Researcher: The surface this binder covers is a stretch of loop and short helical segments on YajD, a putative HNH nuclease from Alphaproteobacteria. The binder is a helical miniprotein of 69 residues.

The target, which may be one domain of the protein, is: MRKLCAAPGCEDVAAPGKARCPDHQDDQDRRRAARKAAAQATPHAAAARALYADPRWTAAARRFLERHPLCVDCGELGVVEPATDVDHVVPHKGDRQLFWDRSNWQPLCHRCHSRKTAREVWHAHRG

The starting design is: QYNEKEFDKVMEEIIEYYKKRGGRRSRRKARFYQKQYRKMKRFLKNRRYRRGFRRYHRIQRRRLRRLLN

Structure prediction before any mutation:
């Protein structure tokens, strides 16, 4: 079932695989890019970059995805979709303990992971 | 553990539920779940994807229980 556009007051159908209709998706993408750039200048972003730079991260994430090969968010919607990303359920915000806590990892496809990250950045700027 | 017979029954019941309701929206849902069911069966032939089966099956079993009440 296709979803309606997530933009407030919009009744258009969301583009396939997107949260919004094409026009609002383009607008959201521009706003997301601007928010990402601002967030990447914070001390939390620097700490996060250091954690992802650990050469063991790529290997650990790959092993996790071998054990958990399907996107959990897609599964909740009934969709069978391979996972390609390891997502931190509670955003780690550069915290080493949350980053490496295996109970805080979940398998997501790239689309679901990007969507979750965008929501987290949006809420962080409002706080 | 992997229980393909139970999974087949769950998915077939979800599909049949929507087929019996009728109408364009329900037919779309029936086709959607048929597509996902076939995709999971293909994935089960690949050892790499078998590990994702148990969770997907559990979610669909819960879905069926909600549809039946």
């Amino acid at each position: 079932m296709r979803k309606l556009c997530a933009a407030p007051g919009c009744e258009d159908v969301a583009a396939p695989g997107k949260a919004r209709c094409p026009d609002h998706q383009d607008d959201q993408d521009r706003r997301r890019a601007a928010r990402k750039a601002a967030a990447q200048a914070t001390p939390h972003a620097a700490a996060a970059r250091a954690l992802y730079a650990d050469p063991r991260w790529t290997a650990a994430a790959r092993r996790f995805l071998e054990r958990h090969p399907l996107c959990v968010d897609c599964g909740e919607l009934g969709v069978v979709e391979p996972a390609t990303d390891v997502d931190h359920v509670v955003p780690h915000k550069g915290d080493r303990q949350l980053f490496w806590d295996r109970s805080n990892w979940q398998p997501l496809c790239h689309r679901c992971h990007s969507r979750k990250t965008a929501r987290e950045v949006w809420h962080a700027h409002r706080g | 553990q992997y229980n393909e017979k139970e999974f087949d029954k769950v998915m077939e019941e979800i599909i049949e539920y929507y087929k019996k309701r009728g109408g364009r929206r329900s037919r779309r849902k029936a086709r959607f779940y048929q597509k996902q069911y076939r995709k999971m069966k293909r994935f089960l032939k690949n050892r790499r994807y078998r590990r994702g089966f148990r969770r997907y099956h559990r979610i669909q079993r819960r879905r069926l229980r909600r549809l039946l009440n």

How do they meet?

Modeller: All the structures and binding effects here come from computation, not from measurement. The target presents nonpolar P69, L70, V72, V79, V80 and P82, exposed backbone around G75 and G78, and acidic E76 and E81. The binder's second helix lies along target residues 78 to 82, while its third reaches across 67 to 82.

Researcher: Take the starting design as the template, meaning the best design so far. What does Y33F+I59F do?

Modeller: Predicted binding is improved, and this mutant becomes the template. In the third helix, binder I59 rests against target G75 and E76, and F59 keeps those contacts while also reaching V72. Position 33, in the second helix, only grazes the target with either side chain. The broader nonpolar ring at 59 is the likelier cause, though the changes arrive together.

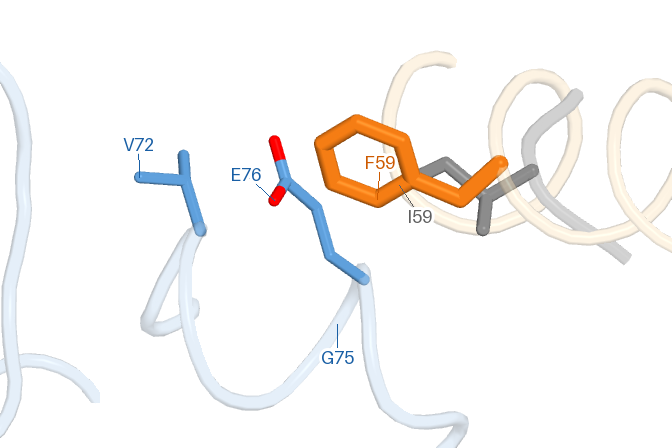
I59F beside target V72, G75 and E76, with the old side chain in gray, the new one in orange and target residues in blue. The close-ups each come from a single predicted structure, whose polar contacts are dashed; the text follows the consensus of the predictions, so the two can differ.

Researcher: What about F43Y+Y49W?

Modeller: The pair is predicted to be harmless but no help, so the template stays. Binder residue 43, in the second helix, still lies against target L70, V80 and P82, and residue 49, in the third, against P69, L70 and P82. Both remain aromatic, which suits prolines and aliphatic side chains, and neither finds a new partner.

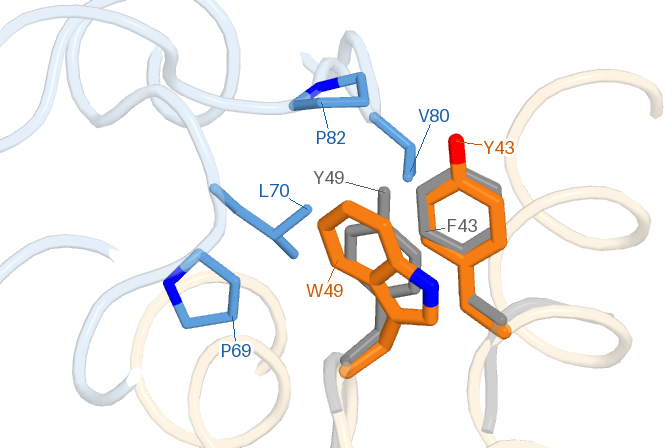
F43Y+Y49W with target P69, L70, V80 and P82.

Researcher: And F59R?

Modeller: The modelled interaction gets weaker, so F59 stays. The arginine forms a salt bridge with target E76 and still touches G75, but it loses V72. An exposed charge pair competes with water, and this one apparently does not repay the loss of the ring's nonpolar contact.

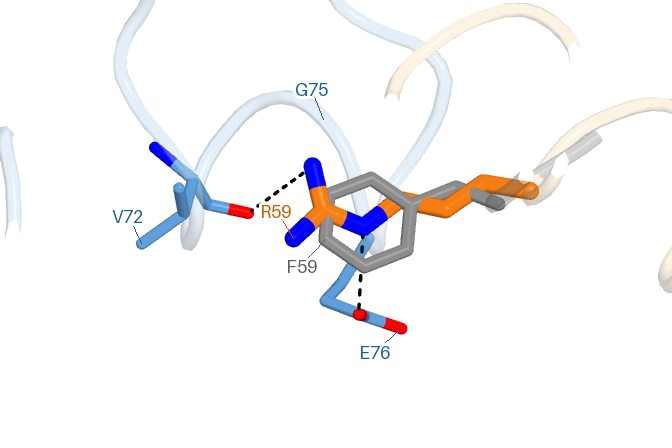
F59R with target V72, G75 and E76.

Researcher: How does K39E+Y49W fare?

Modeller: Predicted binding is sharply reduced, and the mutant is dropped. It has no reliable placement on the target, so its contacts cannot be read. In the template, binder K39 in the second helix leans on target V80 and hydrogen bonds to its backbone, with E81 next door. Glutamate cannot donate that bond and brings a repelling charge. Since Y49W is tolerated alongside F43Y, suspicion falls on K39E, although it is not tested alone.

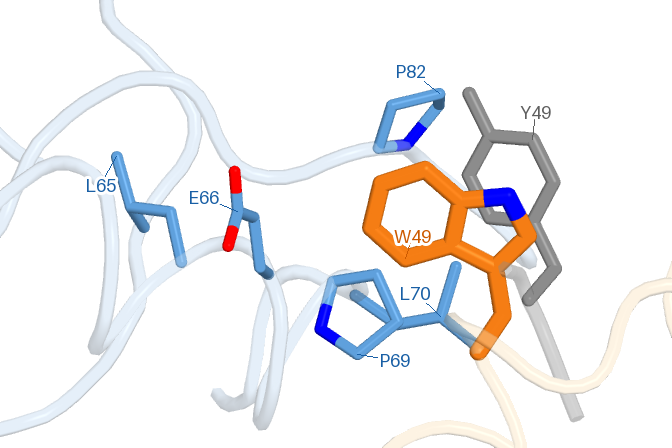
Y49W, laid onto the template's pose, with target E66, P69, L70 and P82.

Researcher: What happens with F43K+R55I?

Modeller: It is expected to hurt badly, leaving no trustworthy bound arrangement, and the template is kept. Binder F43 normally covers target L70, V80 and P82, while R55, in the third helix, rests on V72. Putting a charged lysine on that nonpolar patch is a plausible cause, but this mutant cannot separate it from the isoleucine.

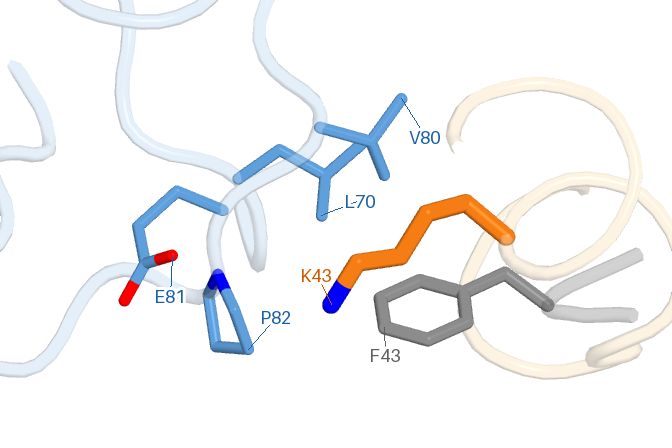
F43K, laid onto the template's pose, with target L70, V80, E81 and P82.

Researcher: What does R48K+Y56W give?

Modeller: The modelled interaction gets stronger, and both changes pass into a new template. Binder residue 48, in the third helix, only skims target E66 and P69 before and after. Further along that helix, Y56 contacts target G75, G78 and V80 and hydrogen bonds to the G78 backbone. W56 keeps G78 and V80, gives up G75, and bonds to the V79 backbone instead. Glycine leaves room for a wide ring to approach the main chain, so the tryptophan may fit better, though its effect is not isolated.

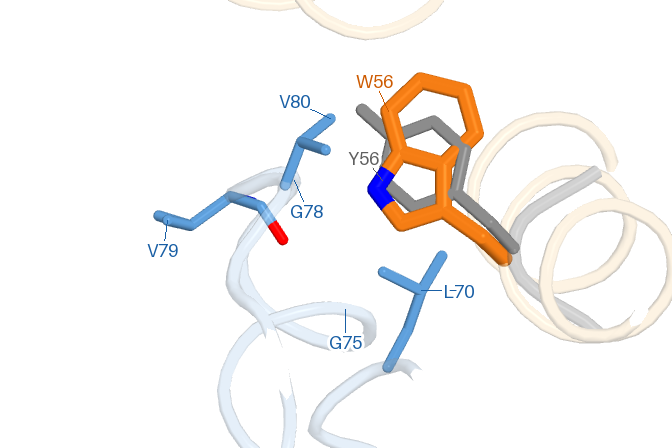
Y56W with target L70, G75, G78, V79 and V80.

Researcher: And F7G?

Modeller: This change is predicted to be helpful, and it joins the template. Position 7 is in the binder's first helix and has no lasting contact with the target as either residue. The differences appear elsewhere: binder F53 now settles against target L70 and V80, while binder M40 eases away from V80, Y49 from L70 and R51 from P69. Removing the ring may let the helices shift, but the contacts do not explain why that is favorable.

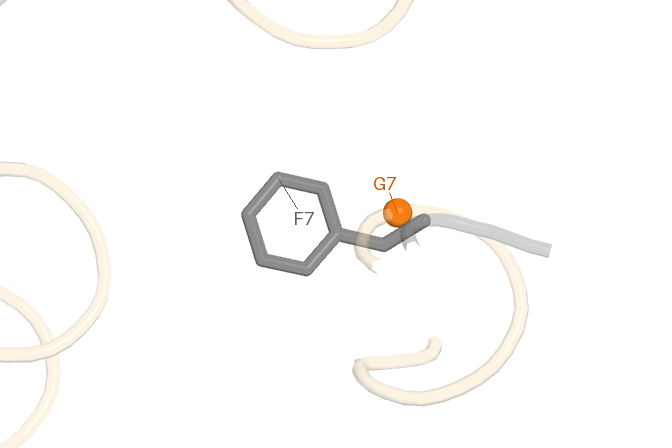
F7G, with no target residue close enough to be drawn.

Researcher: What is the effect of W56H?

Modeller: Predicted binding is reduced, so the tryptophan stays. In the current template, binder W56 spreads over target L70, G75, G78, V79 and V80 and hydrogen bonds to the V79 backbone. Histidine retains only G78 and V80 and loses the bond. Its smaller, more polar ring seems unable to span the site.

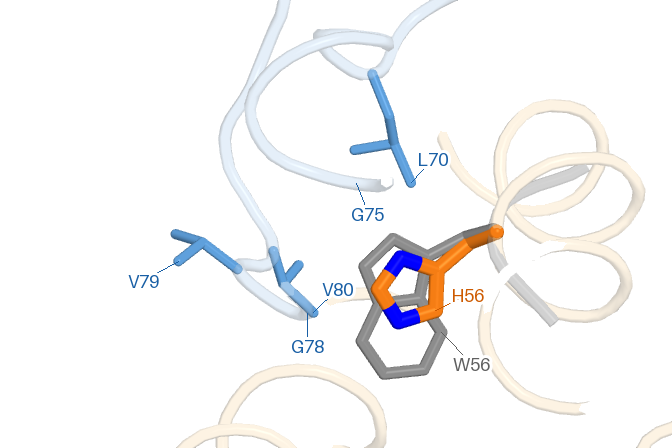
W56H with target L70, G75, G78, V79 and V80.

Researcher: How about R55D+W56L?

Modeller: The modelled interaction gets much weaker, and neither change is kept. No dependable complex emerges. Leucine lacks both the flat surface and the NH group that binder W56 offers the target around V79, while aspartate replaces the arginine on target V72 with a short acidic side chain. Losing the tryptophan fits the histidine result, but the aspartate could contribute too.

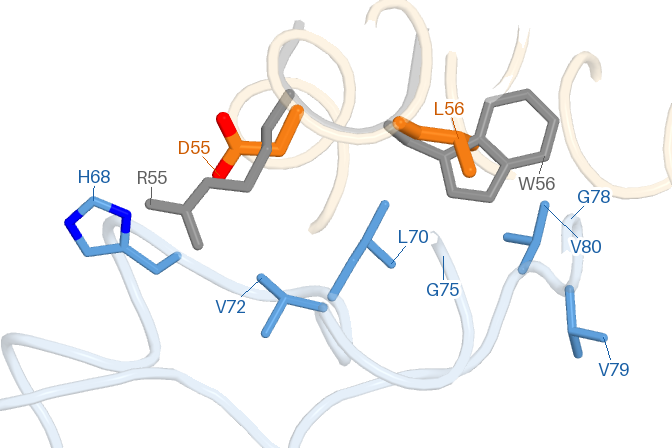
R55D+W56L with target L70, V72, G75, G78, V79 and V80.

Researcher: What does R55P do?

Modeller: Predicted binding is essentially unchanged, and the template keeps R55. The arginine's contact with target V72 disappears, and proline makes no steady contact in its place, so that contact seems dispensable. Proline usually strains a helix, and the contacts do not say why it is tolerated here.

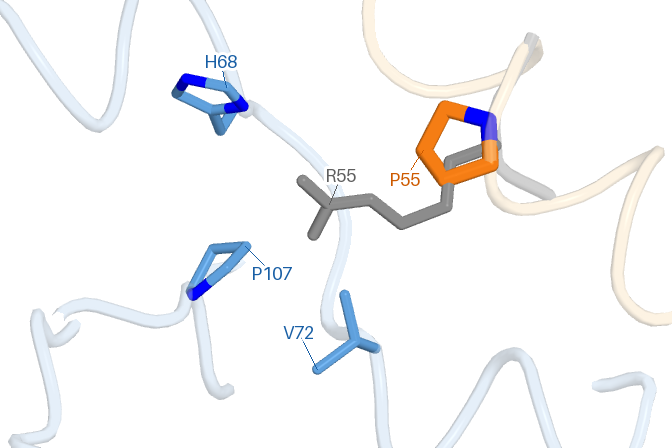
R55P with target H68, V72 and P107.

Researcher: And F59E+R63Y?

Modeller: That combination is expected to hurt, and it is set aside. Binder E59 loses the ring's contacts with target V72 and G75 and puts a negative charge close to E76. One turn further along, Y63 loses the hydrogen bond that R63 makes to the E76 backbone and no longer stays in touch with the target. Either the repulsion or the lost contacts could account for the result.

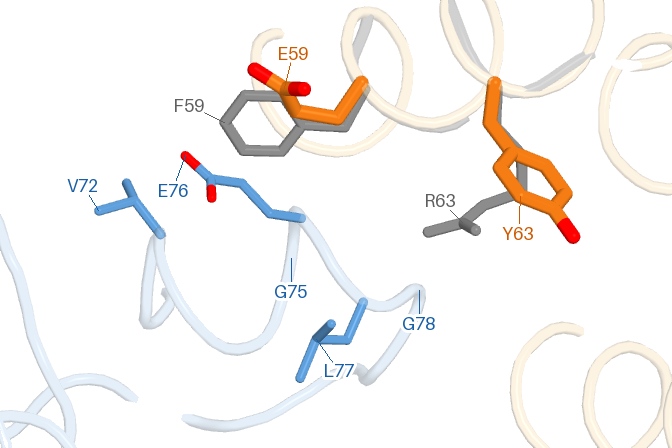
F59E+R63Y with target V72, G75, E76, L77 and G78.

Researcher: What comes of M40P+W56F?

Modeller: It is predicted to be very harmful, with no convincing placement on the target, so the template stands. Binder M40 only brushes target V80 in the template, but proline could distort the second helix right beside K39. Phenylalanine at 56 is smaller than tryptophan and cannot hydrogen bond to the target's V79 backbone. The two effects cannot be told apart.

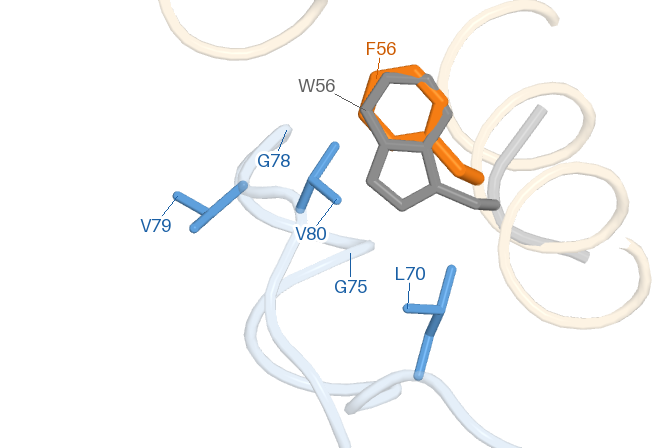
W56F, laid onto the template's pose, with target L70, G75, G78, V79 and V80.

Researcher: What about Y49F?

Modeller: The modelled interaction is about the same, and Y49 remains. Either ring at this binder position sits against target P69 and P82. That suggests the aromatic face makes the contact and the hydroxyl adds little.

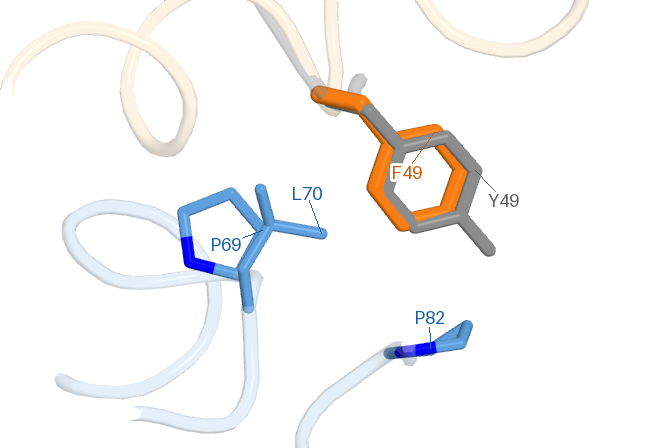
Y49F with target P69, L70 and P82.

Researcher: How does K39R compare?

Modeller: Predicted binding is effectively unchanged, so the lysine is kept. Binder K39 in this template touches target V80, hydrogen bonds to its backbone and forms a salt bridge with E81. Arginine reproduces all of this, as one might expect of another long, positively charged donor.

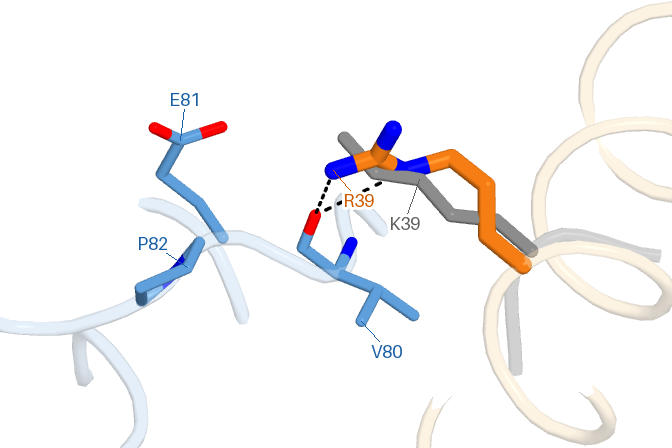
K39R with target V80, E81 and P82.

Researcher: And R55N?

Modeller: It is predicted to be harmless, without a gain that would replace the template. The shorter asparagine makes no lasting contact with target V72. As with proline, the binder seems to manage without that contact or the positive charge. This also points toward F43K as the problem in F43K+R55I, though isoleucine could carry a cost of its own.

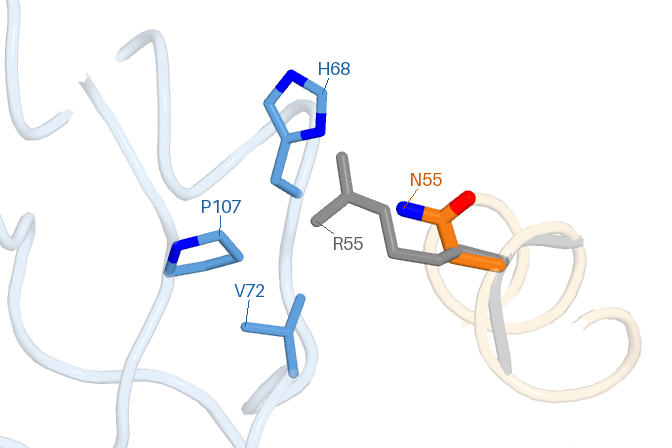
R55N with target H68, V72 and P107.

Researcher: What does R55W do?

Modeller: The modelled interaction gets weaker, and the change is not adopted. Tryptophan rests on target V72 just as the arginine does, so the contacts do not explain the decline. A bulky, rigid ring may be awkward here, where smaller or more flexible residues are accepted.

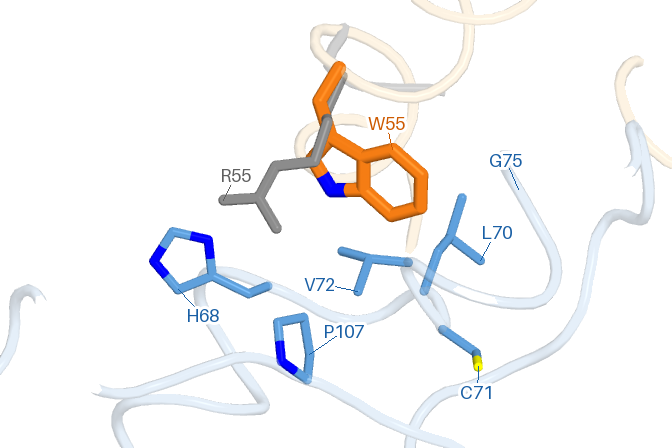
R55W with target H68, L70, V72 and G75.

Researcher: What about F43Y alone?

Modeller: Predicted binding is more or less unchanged, and F43 stays. Both binder rings lie against target V80 and P82. The extra hydroxyl appears neither to help nor to obstruct, in agreement with F43Y+Y49W.

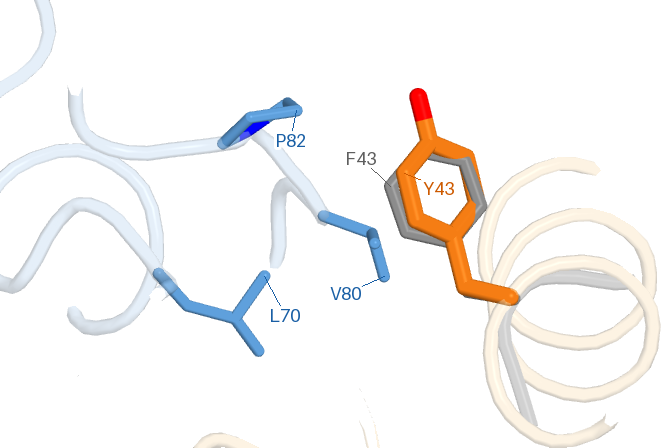
F43Y with target L70, V80 and P82.

Researcher: Which design is best overall?

Modeller: It is the one carrying F7G+Y33F+R48K+Y56W+I59F. Its predicted binding is greatly improved over the start, and its interface is modelled with confidence.

Its sequence is: QYNEKEGDKVMEEIIEYYKKRGGRRSRRKARFFQKQYRKMKRFLKNRKYRRGFRRWHRFQRRRLRRLLN

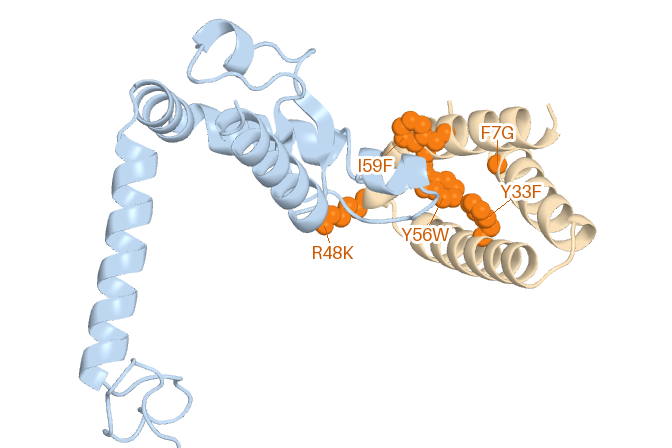
The whole final complex, with the target in pale blue, the binder in pale orange and the side chains that differ from the start as orange spheres.

Researcher: So what does this target want from a binder?

Modeller: The predictions favor aromatic rings over its nonpolar and glycine-rich surface, together with hydrogen bonds to its exposed backbone. Binder position 56 does best with tryptophan, which spans the patch from target L70 to V80 and bonds to the V79 backbone. Position 59 favors phenylalanine over target V72, G75 and E76. Positions 43 and 49 accept more than one kind of aromatic ring against the target's V80, P82 and P69, and 39 suits lysine or arginine beside V80 and E81.

Binder F32 and F53 add nonpolar contact, while Q36, Q60 and R63 bond to the backbone of target V80, G75 and E76 respectively, though none of these is varied alone. Binder position 55 tolerates proline or asparagine but disfavors tryptophan, and glycine at 7 is favored for reasons that remain unclear.

The predictions argue against a smaller side chain at 56 and against trading the ring at 59 for a charge, even one that makes a salt bridge. On the less certain evidence of paired changes, they also discourage acidic residues facing target E76 or E81, lysine at binder position 43 and proline at 40.